Changing a nanobody against a cohesin domain-containing protein

The target is a cohesin domain-containing protein: MRPVRVTVTGVDVSAPIPIDQYLNPTNVGLGVDILTGTATYTVEHTFDDVFDENFNPATATWFPHPTLQGQVADADGNYAFPPTAVRLNVTVSSGGDVRLNLIQAGAID

The starting nanobody, numbered sequentially along its chain, is: QVQLQESGGGLVQPGGSLRLSCAASGTIIELYAMGWYRQAPGKERELVASIGYTGRINYAESVEGRFTISRDNVKNTLYLQMNSLKPEDTAMYYCRDKNDDSWGQGTQVTVSS

Computed backbone of the complex, before any changes:
Amino acid sequence: MRPVRVTVTGVDVSAPIPIDQYLNPTNVGLGVDILTGTATYTVEHTFDDVFDENFNPATATWFPHPTLQGQVADADGNYAFPPTAVRLNVTVSSGGDVRLNLIQAGAID
Amino acid sequence: QVQLQESGGGLVQPGGSLRLSCAASGTIIELYAMGWYRQAPGKERELVASIGYTGRINYAESVEGRFTISRDNVKNTLYLQMNSLKPEDTAMYYCRDKNDDSWGQGTQVTVSS
């Protein structure tokens, strides 16, 4: 599985990163780096259908990651369940670039 | 692999204008944070302007009101319109996909009489 990387500058959200819901077991690794400045970020996930033609990330339901929420430093985490998509949400920034690295490994068999 | 090709630099008199272009491949500039940076001789690279996924734009204080960042998502091209150029704007200008740690060769902007 190729790593997925998104970077958010300033107060903004990333594009949603679709998760492969058919990989078993679900094993999504998350790493977040504050590259410059200072920032407060939350990794968020949704169960809304991101492939629906009417999907709108601005009106979708987003849940905060249980530990990667309101963070102000580099941190890591995971999902052991398959959300439809994940995004990075930066809510406070002073010159901050924040990067989410997301790796989804599949079964080896 | 992200590939970025900067162009549009050159020699211009103070008060003049230039438009820089950055043709991108291996990335989708609409989806990611993109930026223009510059580096003058003997100085560190600095962010000049950035544009994010939702279209939020940030400028360095020294260029605000004179420079405009924009993107053409159909052509996958990032732009920097530079107006009212000053000698202090002389630098090598780089476009960057902020997801990528590498730098291109840049395009030289020289403002002198």

All structures and binding effects described here are computed rather than measured.

The first candidate is S50L/T54R, and in the model it renders the binder far less sticky toward the target than the starting design, which is our reference. Both positions lie in the binder's CDR2. Ser50 only grazes target Thr9, whereas Thr54 hydrogen-bonds to target Asp12 and rests against it. Arginine might seem a natural partner for aspartate, but opposite charges help only if the geometry lets them meet. The candidate has no reliable pose, and we cannot separate the effects of the two changes.

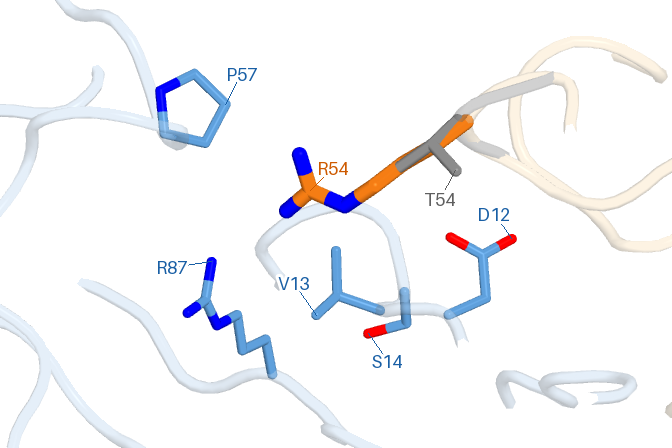
T54R laid onto the reference pose near target Asp12, Val13 and Ser14, with the old side chain gray, the new one orange and target residues blue. These views use one predicted model apiece and draw its polar contacts as dashes; only those that persist from model to model count as bonds in the text.

Per the calculation, Y53T appears to compromise binding severely. The binder's Tyr53, also in CDR2, lies against the target loop from Val13 through Ser14 and Ala15 to Pro16, while its backbone hydrogen-bonds to Asp12. Threonine could in principle keep the backbone bond, but it cannot cover as much surface as an aromatic ring. That lost coverage probably explains why no dependable pose emerges.

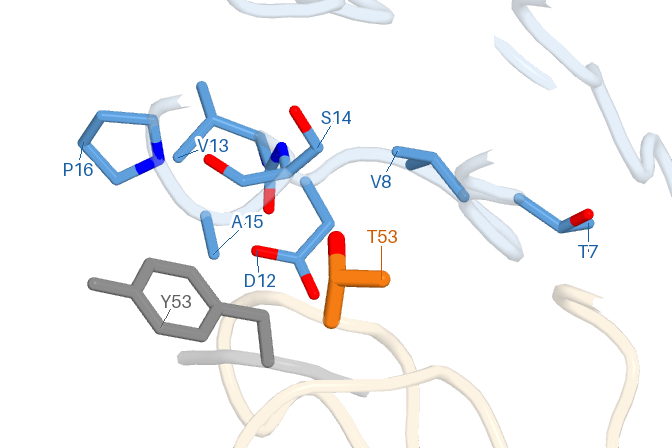
Y53T laid onto the reference pose, beside target residues Asp12 to Pro16.

Versus the reference, T54N is predicted to bind far worse. Asparagine can donate hydrogen bonds, as the binder's Thr54 does to target Asp12, yet the model cannot place this candidate with confidence. An amide has a different reach and shape from a hydroxyl on a short, branched side chain, so polarity alone seems insufficient here.

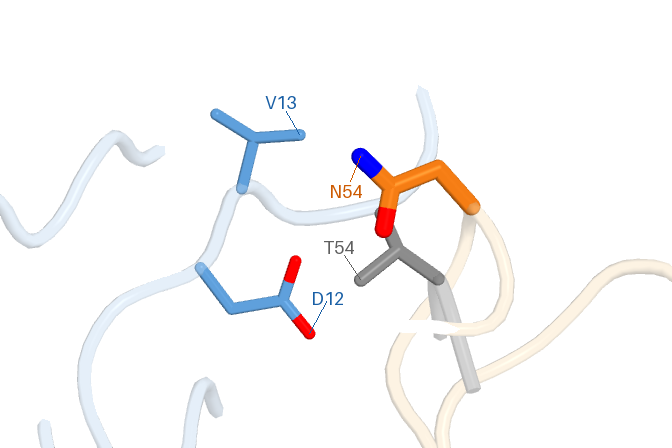
T54N with target Asp12 and Val13.

Next to be evaluated is G52A/R56L, and the result is predicted to be a far looser binder than the reference. In the binder's CDR2, Gly52 sits just within reach of target Asp12, and Arg56 hydrogen-bonds to the backbone of target Val11. Leucine's side chain cannot form that bond, and alanine adds a methyl group where there may be little room. Either could account for the lack of a trustworthy pose.

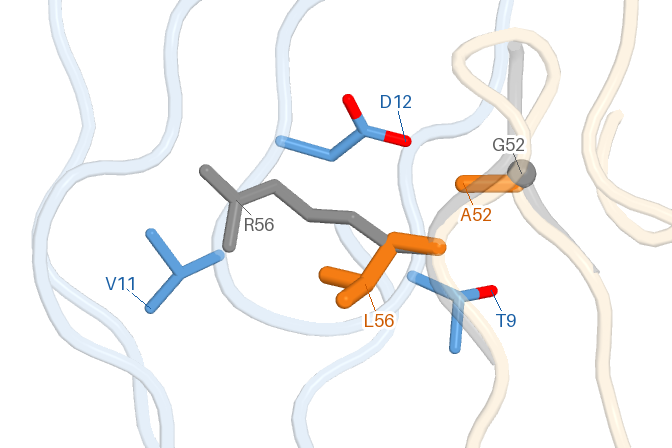
G52A/R56L laid onto the reference pose, with target Thr9, Val11 and Asp12.

G52H makes the modelled binder much less sticky, again without a settled pose. This time the binder's Gly52 changes alone. Its faint contact with target Asp12 might suggest space to fill, but glycine often matters because it lets two chains approach closely or lets a loop bend unusually. A histidine ring could interfere with either role.

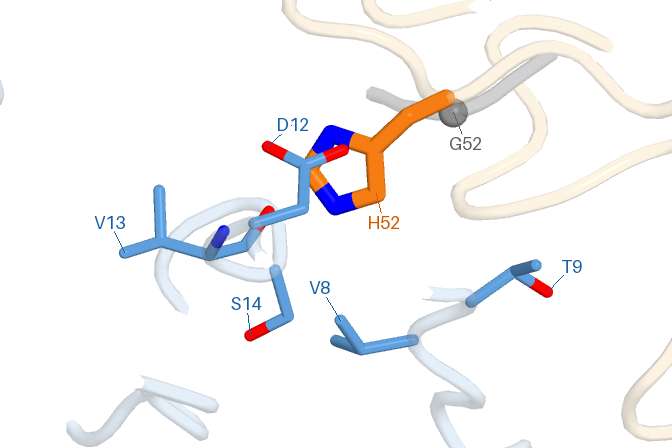
G52H laid onto the reference pose, with target Val8, Thr9 and Asp12 to Ser14.

According to the prediction, K98Y appears to boost binding. The binder's Lys98, in CDR3, hydrogen-bonds to target Thr9 and forms a salt bridge with target Asp97. Tyr98 gives up both and instead lies against Thr7, Thr9 and Asp97, keeping the backbone hydrogen bond to target Arg99. The binder's Asn99 also loses a hydrogen bond to Thr7. A broad ring on these strands is apparently worth more than the polar contacts, perhaps because water competes for those. The K98Y design becomes the reference.

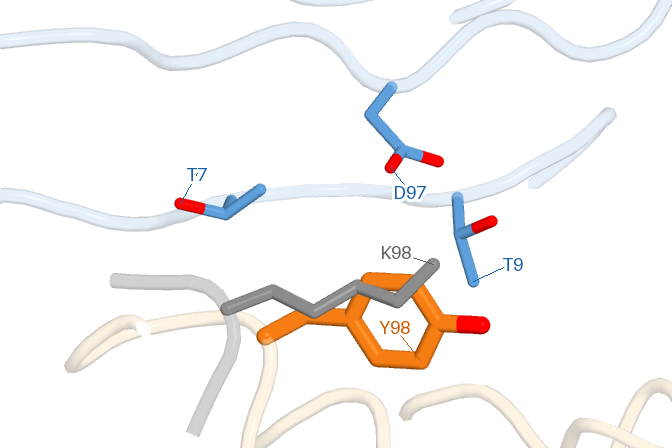
K98Y with target Thr7, Thr9 and Asp97.

Against this new reference, Y98P/N99D is expected to bind far worse, and it has no convincing pose. Proline removes the binder's ring at 98, along with a backbone NH. The binder's Asn99 is hydrogen-bonded to the backbone of target Arg5, Val6 and Thr7, and aspartate swaps its amide for a charged group that cannot donate such bonds. Both changes plausibly weaken CDR3's hold on the strands.

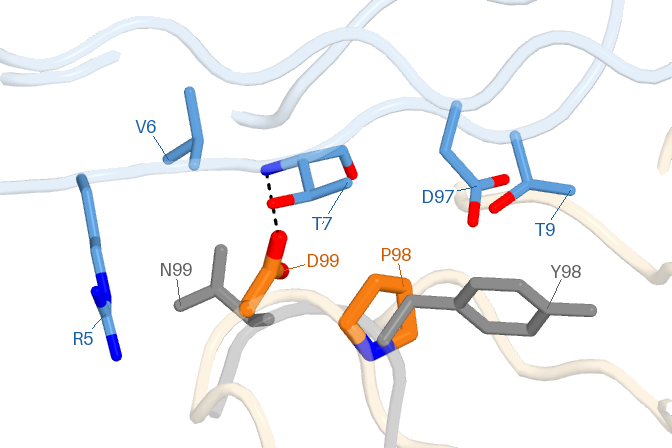
Y98P/N99D with target Arg5, Val6, Thr7, Thr9 and Asp97.

The candidate under evaluation is now N99S, and it is predicted to be a much looser binder than the reference. The amide of the binder's Asn99 can both donate and accept hydrogen bonds, which suits the exposed backbone from target Arg5 to Thr7, and the residue also rests on Val6. Serine is probably too short to do these jobs together, and no reliable pose is found.

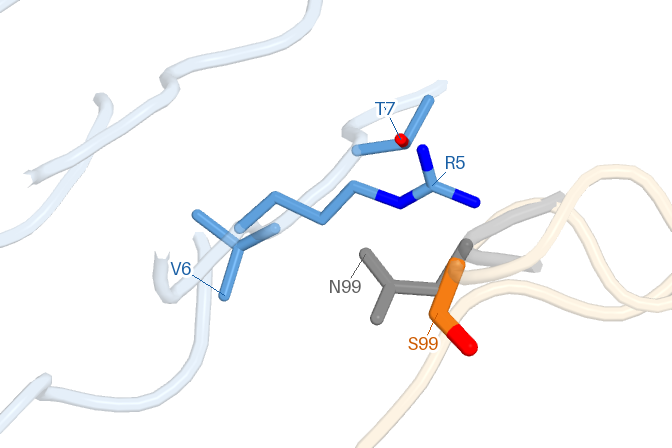
N99S laid onto the reference pose, with target Arg5, Val6 and Thr7.

In the model, S50L/R56Y leaves the binder far less sticky, with its placement uncertain. The binder's Arg56 both hydrogen-bonds to the backbone of target Val11 and leans on that residue, which a rigid tyrosine may be unable to do. Leucine adds bulk where Ser50 skims target Thr9. S50L has now appeared in both this candidate and the first, but never alone, so its own effect is unknown.

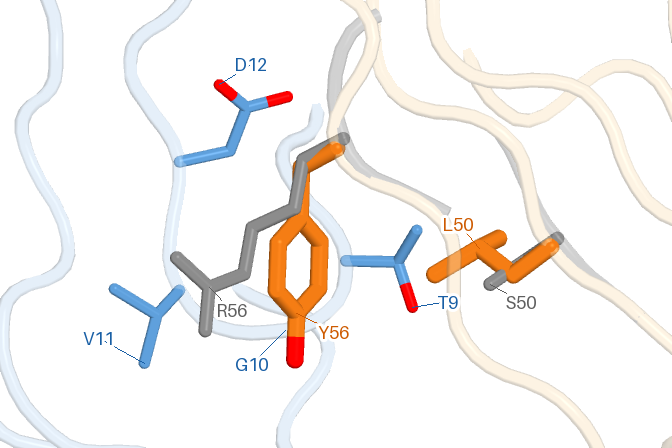
S50L/R56Y laid onto the reference pose, with target residues Thr9 to Asp12.

Per the calculation, R96N appears to undermine binding badly. In the reference, the binder's Arg96 in CDR3 forms a salt bridge with target Asp97. Asparagine is shorter and neutral, and the candidate has no dependable pose. With Lys98 already replaced, Arg96 may be the positive partner that this aspartate needs.

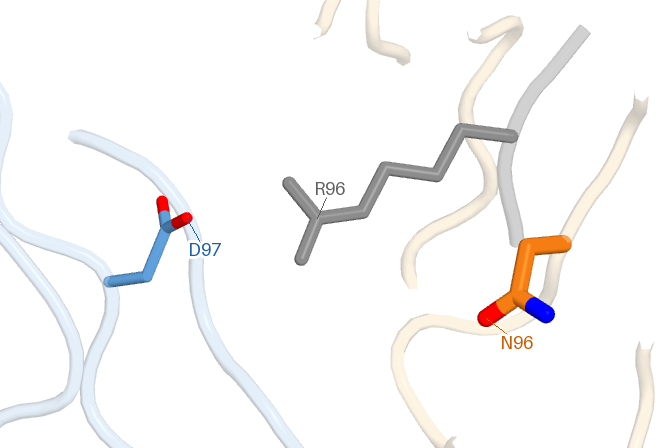
R96N with target Asp97.

Compared with the reference, N99W is predicted to bind worse, though the drop is smaller than for N99S. The binder shifts on the target. Trp99 forfeits the asparagine's hydrogen bonds and settles against target Val4, Val6, Ala15 and Ile17. The binder's Tyr98 and Asp100 make new backbone bonds to target Thr7 and Arg5, and Tyr53 reaches target Pro57. However, Leu31 leaves target Ala15, and Tyr98 loses its contacts with target Asp97 and Arg99. The new hydrophobic packing apparently does not repay what the shift costs.

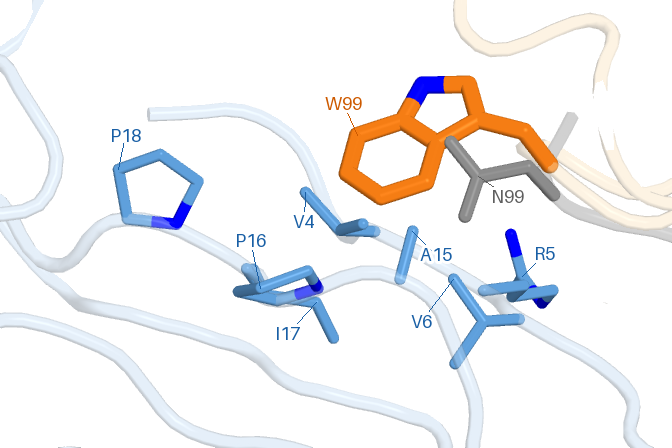
N99W with the old binder laid onto the new pose, showing target Val4 to Val6 and Ala15 to Pro18.

With T54F under evaluation, the result is a predicted binder far looser than the reference. Phenylalanine removes the hydroxyl that the binder's Thr54 offers target Asp12 and puts a large nonpolar ring beside that charge. No credible pose results. Together with T54N, this suggests that the site is particular about both size and hydrogen bonding.

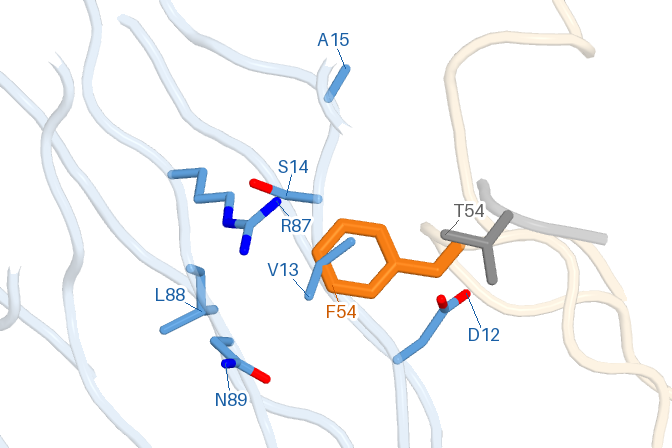
T54F laid onto the reference pose, with target Asp12 to Ala15 and Arg87 to Asn89.

L31I/R96S renders the modelled binder much less sticky and leaves its pose unresolved. The binder's Leu31, in CDR1, rests on target Ala15, and isoleucine keeps the hydrophobic character while moving the branch closer to the backbone. Serine at 96 cannot form the salt bridge with target Asp97. Given R96N, that loss could be enough, so we learn little about isoleucine at 31.

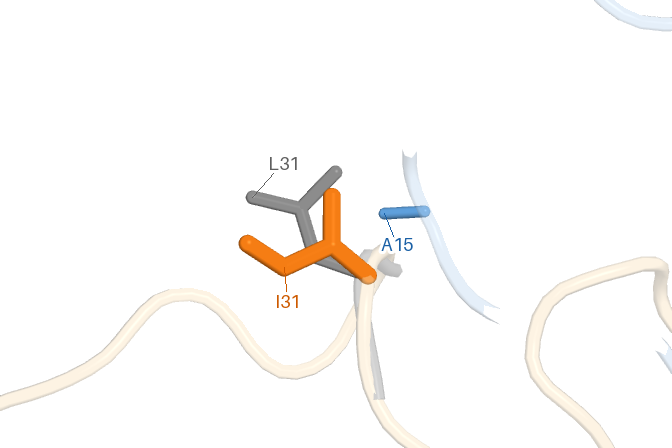
L31I laid onto the reference pose, with target Ala15.

By the model's account, A33P appears to strengthen binding. The binder's Ala33, in CDR1, hardly reaches target Thr7 and Thr9, whereas Pro33 sits against both. Nearby, the binder's Tyr98 loses its contact with Thr7, and Asn99 regains its hydrogen bond to Thr7 while giving up the one to the backbone of Val6. The compact ring probably fills a small gap over the threonines and may also stiffen the loop. The reference now carries A33P and K98Y.

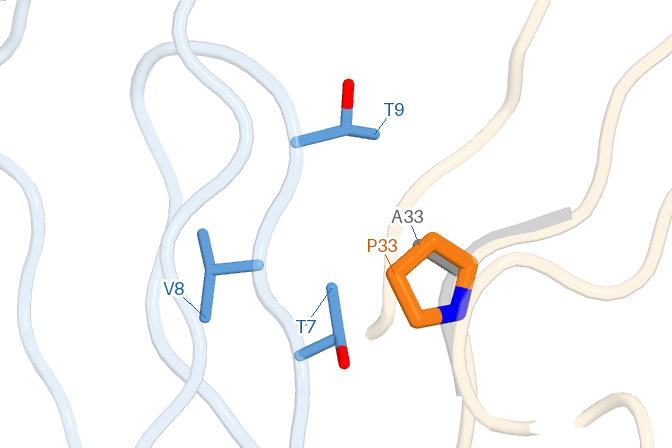
A33P with target Thr7, Val8 and Thr9.

Versus that reference, L31M/T54K is predicted to bind far worse, with no firm pose. Methionine is a more flexible substitute for the binder's Leu31 on target Ala15. Lysine, like arginine earlier, replaces the short hydrogen-bonding contact between Thr54 and target Asp12 with a long, charged chain. The earlier results make position 54 the likelier culprit, although this pair cannot prove it.

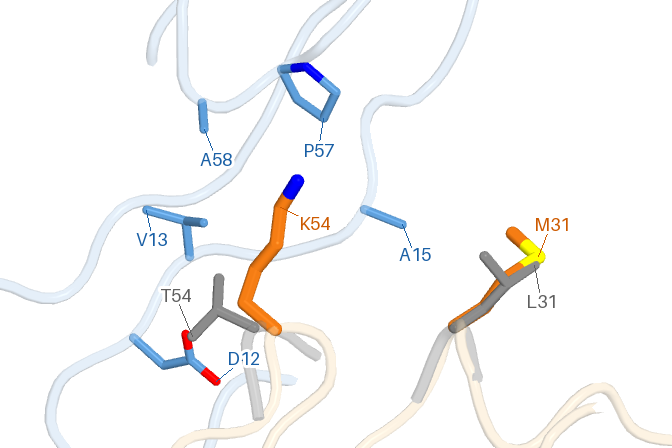
L31M/T54K laid onto the reference pose, with target Asp12, Val13, Ala15 and Pro57.

It is T54V/D100N that is evaluated next, and the expected result is a far looser binder than the reference. Valine nearly matches the shape of the binder's Thr54 but has no hydroxyl for target Asp12. In CDR3, Asp100 only brushes target Arg5, and asparagine removes its charge. The absence of a reliable pose fits a need for the hydroxyl at 54, though D100N may contribute.

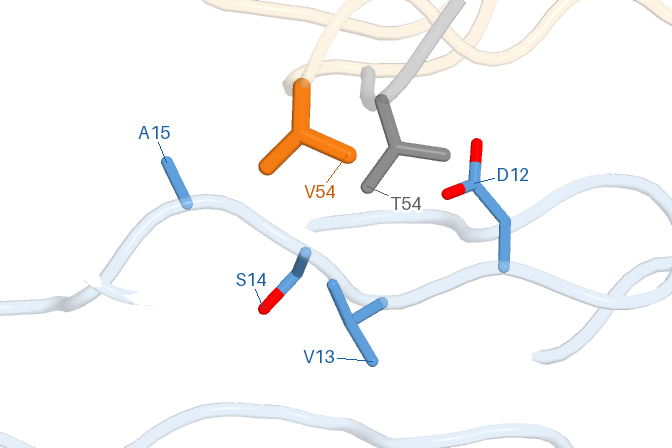
T54V with target residues Asp12 to Ala15.

In the prediction, G52R makes the binder far less sticky toward the target. The binder's Gly52 is close to target Asp12, so a salt bridge is conceivable, but the model finds no convincing pose. As with histidine, the simplest inference is that this position cannot accommodate a large side chain.

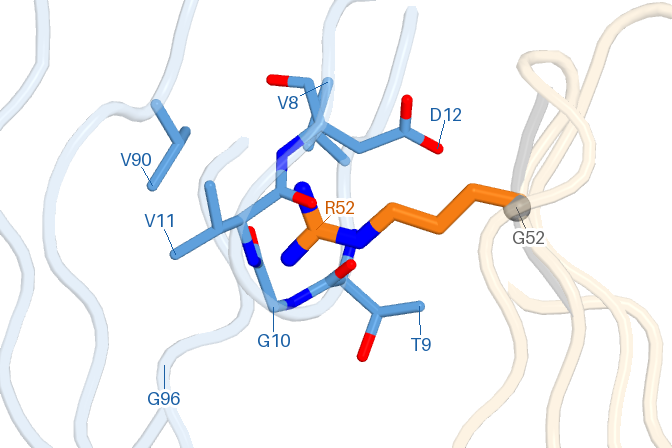
G52R laid onto the reference pose, with target residues Val8 to Asp12.

Per the calculation, R56S/D100W appears to improve binding. The binder's Ser56 keeps a hydrogen bond to the backbone of target Val11 and now rests against Asp12 instead of Val11, so a long, positive side chain is not required here. Trp100 lies against target Arg5, which Asp100 scarcely reached, and aromatic rings are common partners for arginine. The binder's Asn99 also gains packing on target Thr7. Neither change is tried alone, so the credit is shared, and both enter the reference.

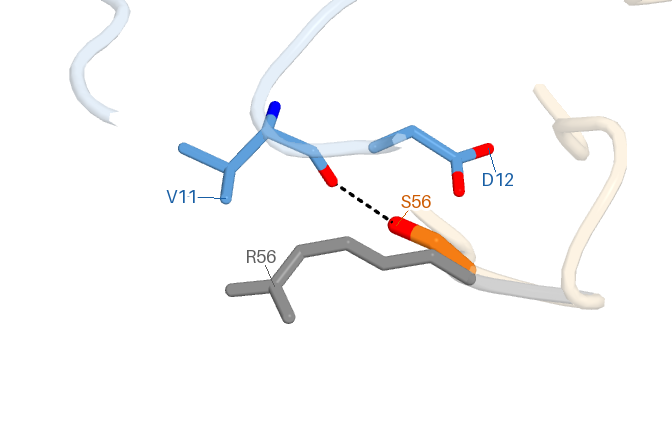
R56S with target Val11 and Asp12.

Relative to the updated reference, I29V is predicted to bind far worse. Neither isoleucine nor valine at this CDR1 position makes steady contact with the target, so the effect is presumably indirect. The binder's Leu31 leaves target Ala15, Asn99 loses its packing on Thr7 and its hydrogen bond to the backbone of Arg5, and Arg96 comes near the like-charged target Arg99. New hydrogen bonds from the binder's Ser56 to Asp12 and from the Tyr98 backbone to Thr7 do not compensate. Ile29 may support the loop's shape, but the contacts do not explain how so small a change spreads so far.

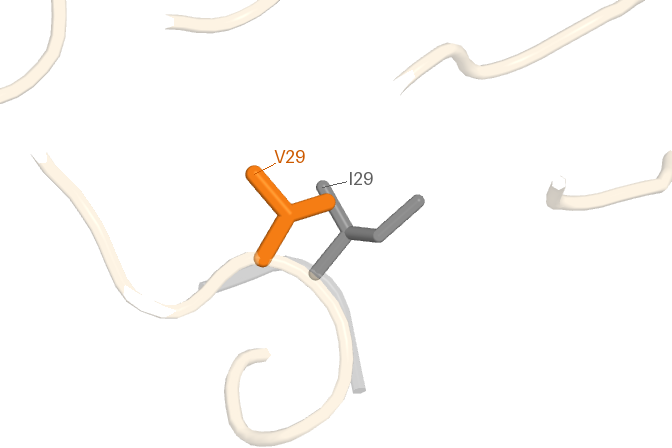
I29V, with no target residue close enough to be drawn.

The best design overall is therefore A33P/R56S/K98Y/D100W, which has a confidently modelled interface and is predicted to bind far better than the start. Its sequence is: QVQLQESGGGLVQPGGSLRLSCAASGTIIELYPMGWYRQAPGKERELVASIGYTGSINYAESVEGRFTISRDNVKNTLYLQMNSLKPEDTAMYYCRDYNWDSWGQGTQVTVSS

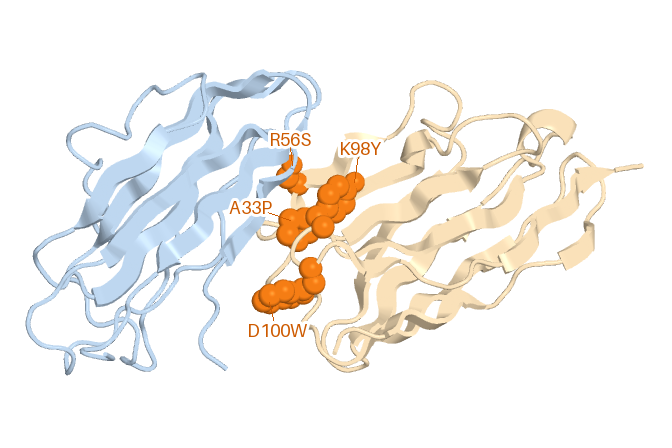
The final complex, with the target pale blue, the binder pale orange and the side chains that differ from the start as orange spheres.

The predictions favor a binder that holds both the target's strands and its loop from Val11 to Pro16. On the strands, they favor a compact proline at binder position 33 over target Thr7 and Thr9, and an aromatic ring at 98 over Thr9 and Asp97. The binder's Asn99 supplies an amide for the backbone of Arg5 and Thr7. Charges are paired, with binder Arg96 facing target Asp97 and binder Asp101 facing target Arg5 and Arg99, although position 101 is never varied.

Along the loop, the predictions favor the binder's broad Tyr53 across target Val13 to Pro16, the small hydroxyl-bearing Thr54 at Asp12, and glycine at 52, with Leu31 retained against Ala15. Serine at 56, bonded to the backbone of Val11, and tryptophan at 100, lying on Arg5, are favored as a pair.

The changes to avoid, on these predictions, are adding bulk at binder position 52, shrinking Tyr53, replacing Thr54 or Asn99 even with other polar residues, removing the charge at 96, and trimming Ile29, which seems to matter without steadily touching the target. The computed gains come with closer packing on the target's strands while the key hydrogen bonds around Asp12 and Arg5 to Thr7 stay in place.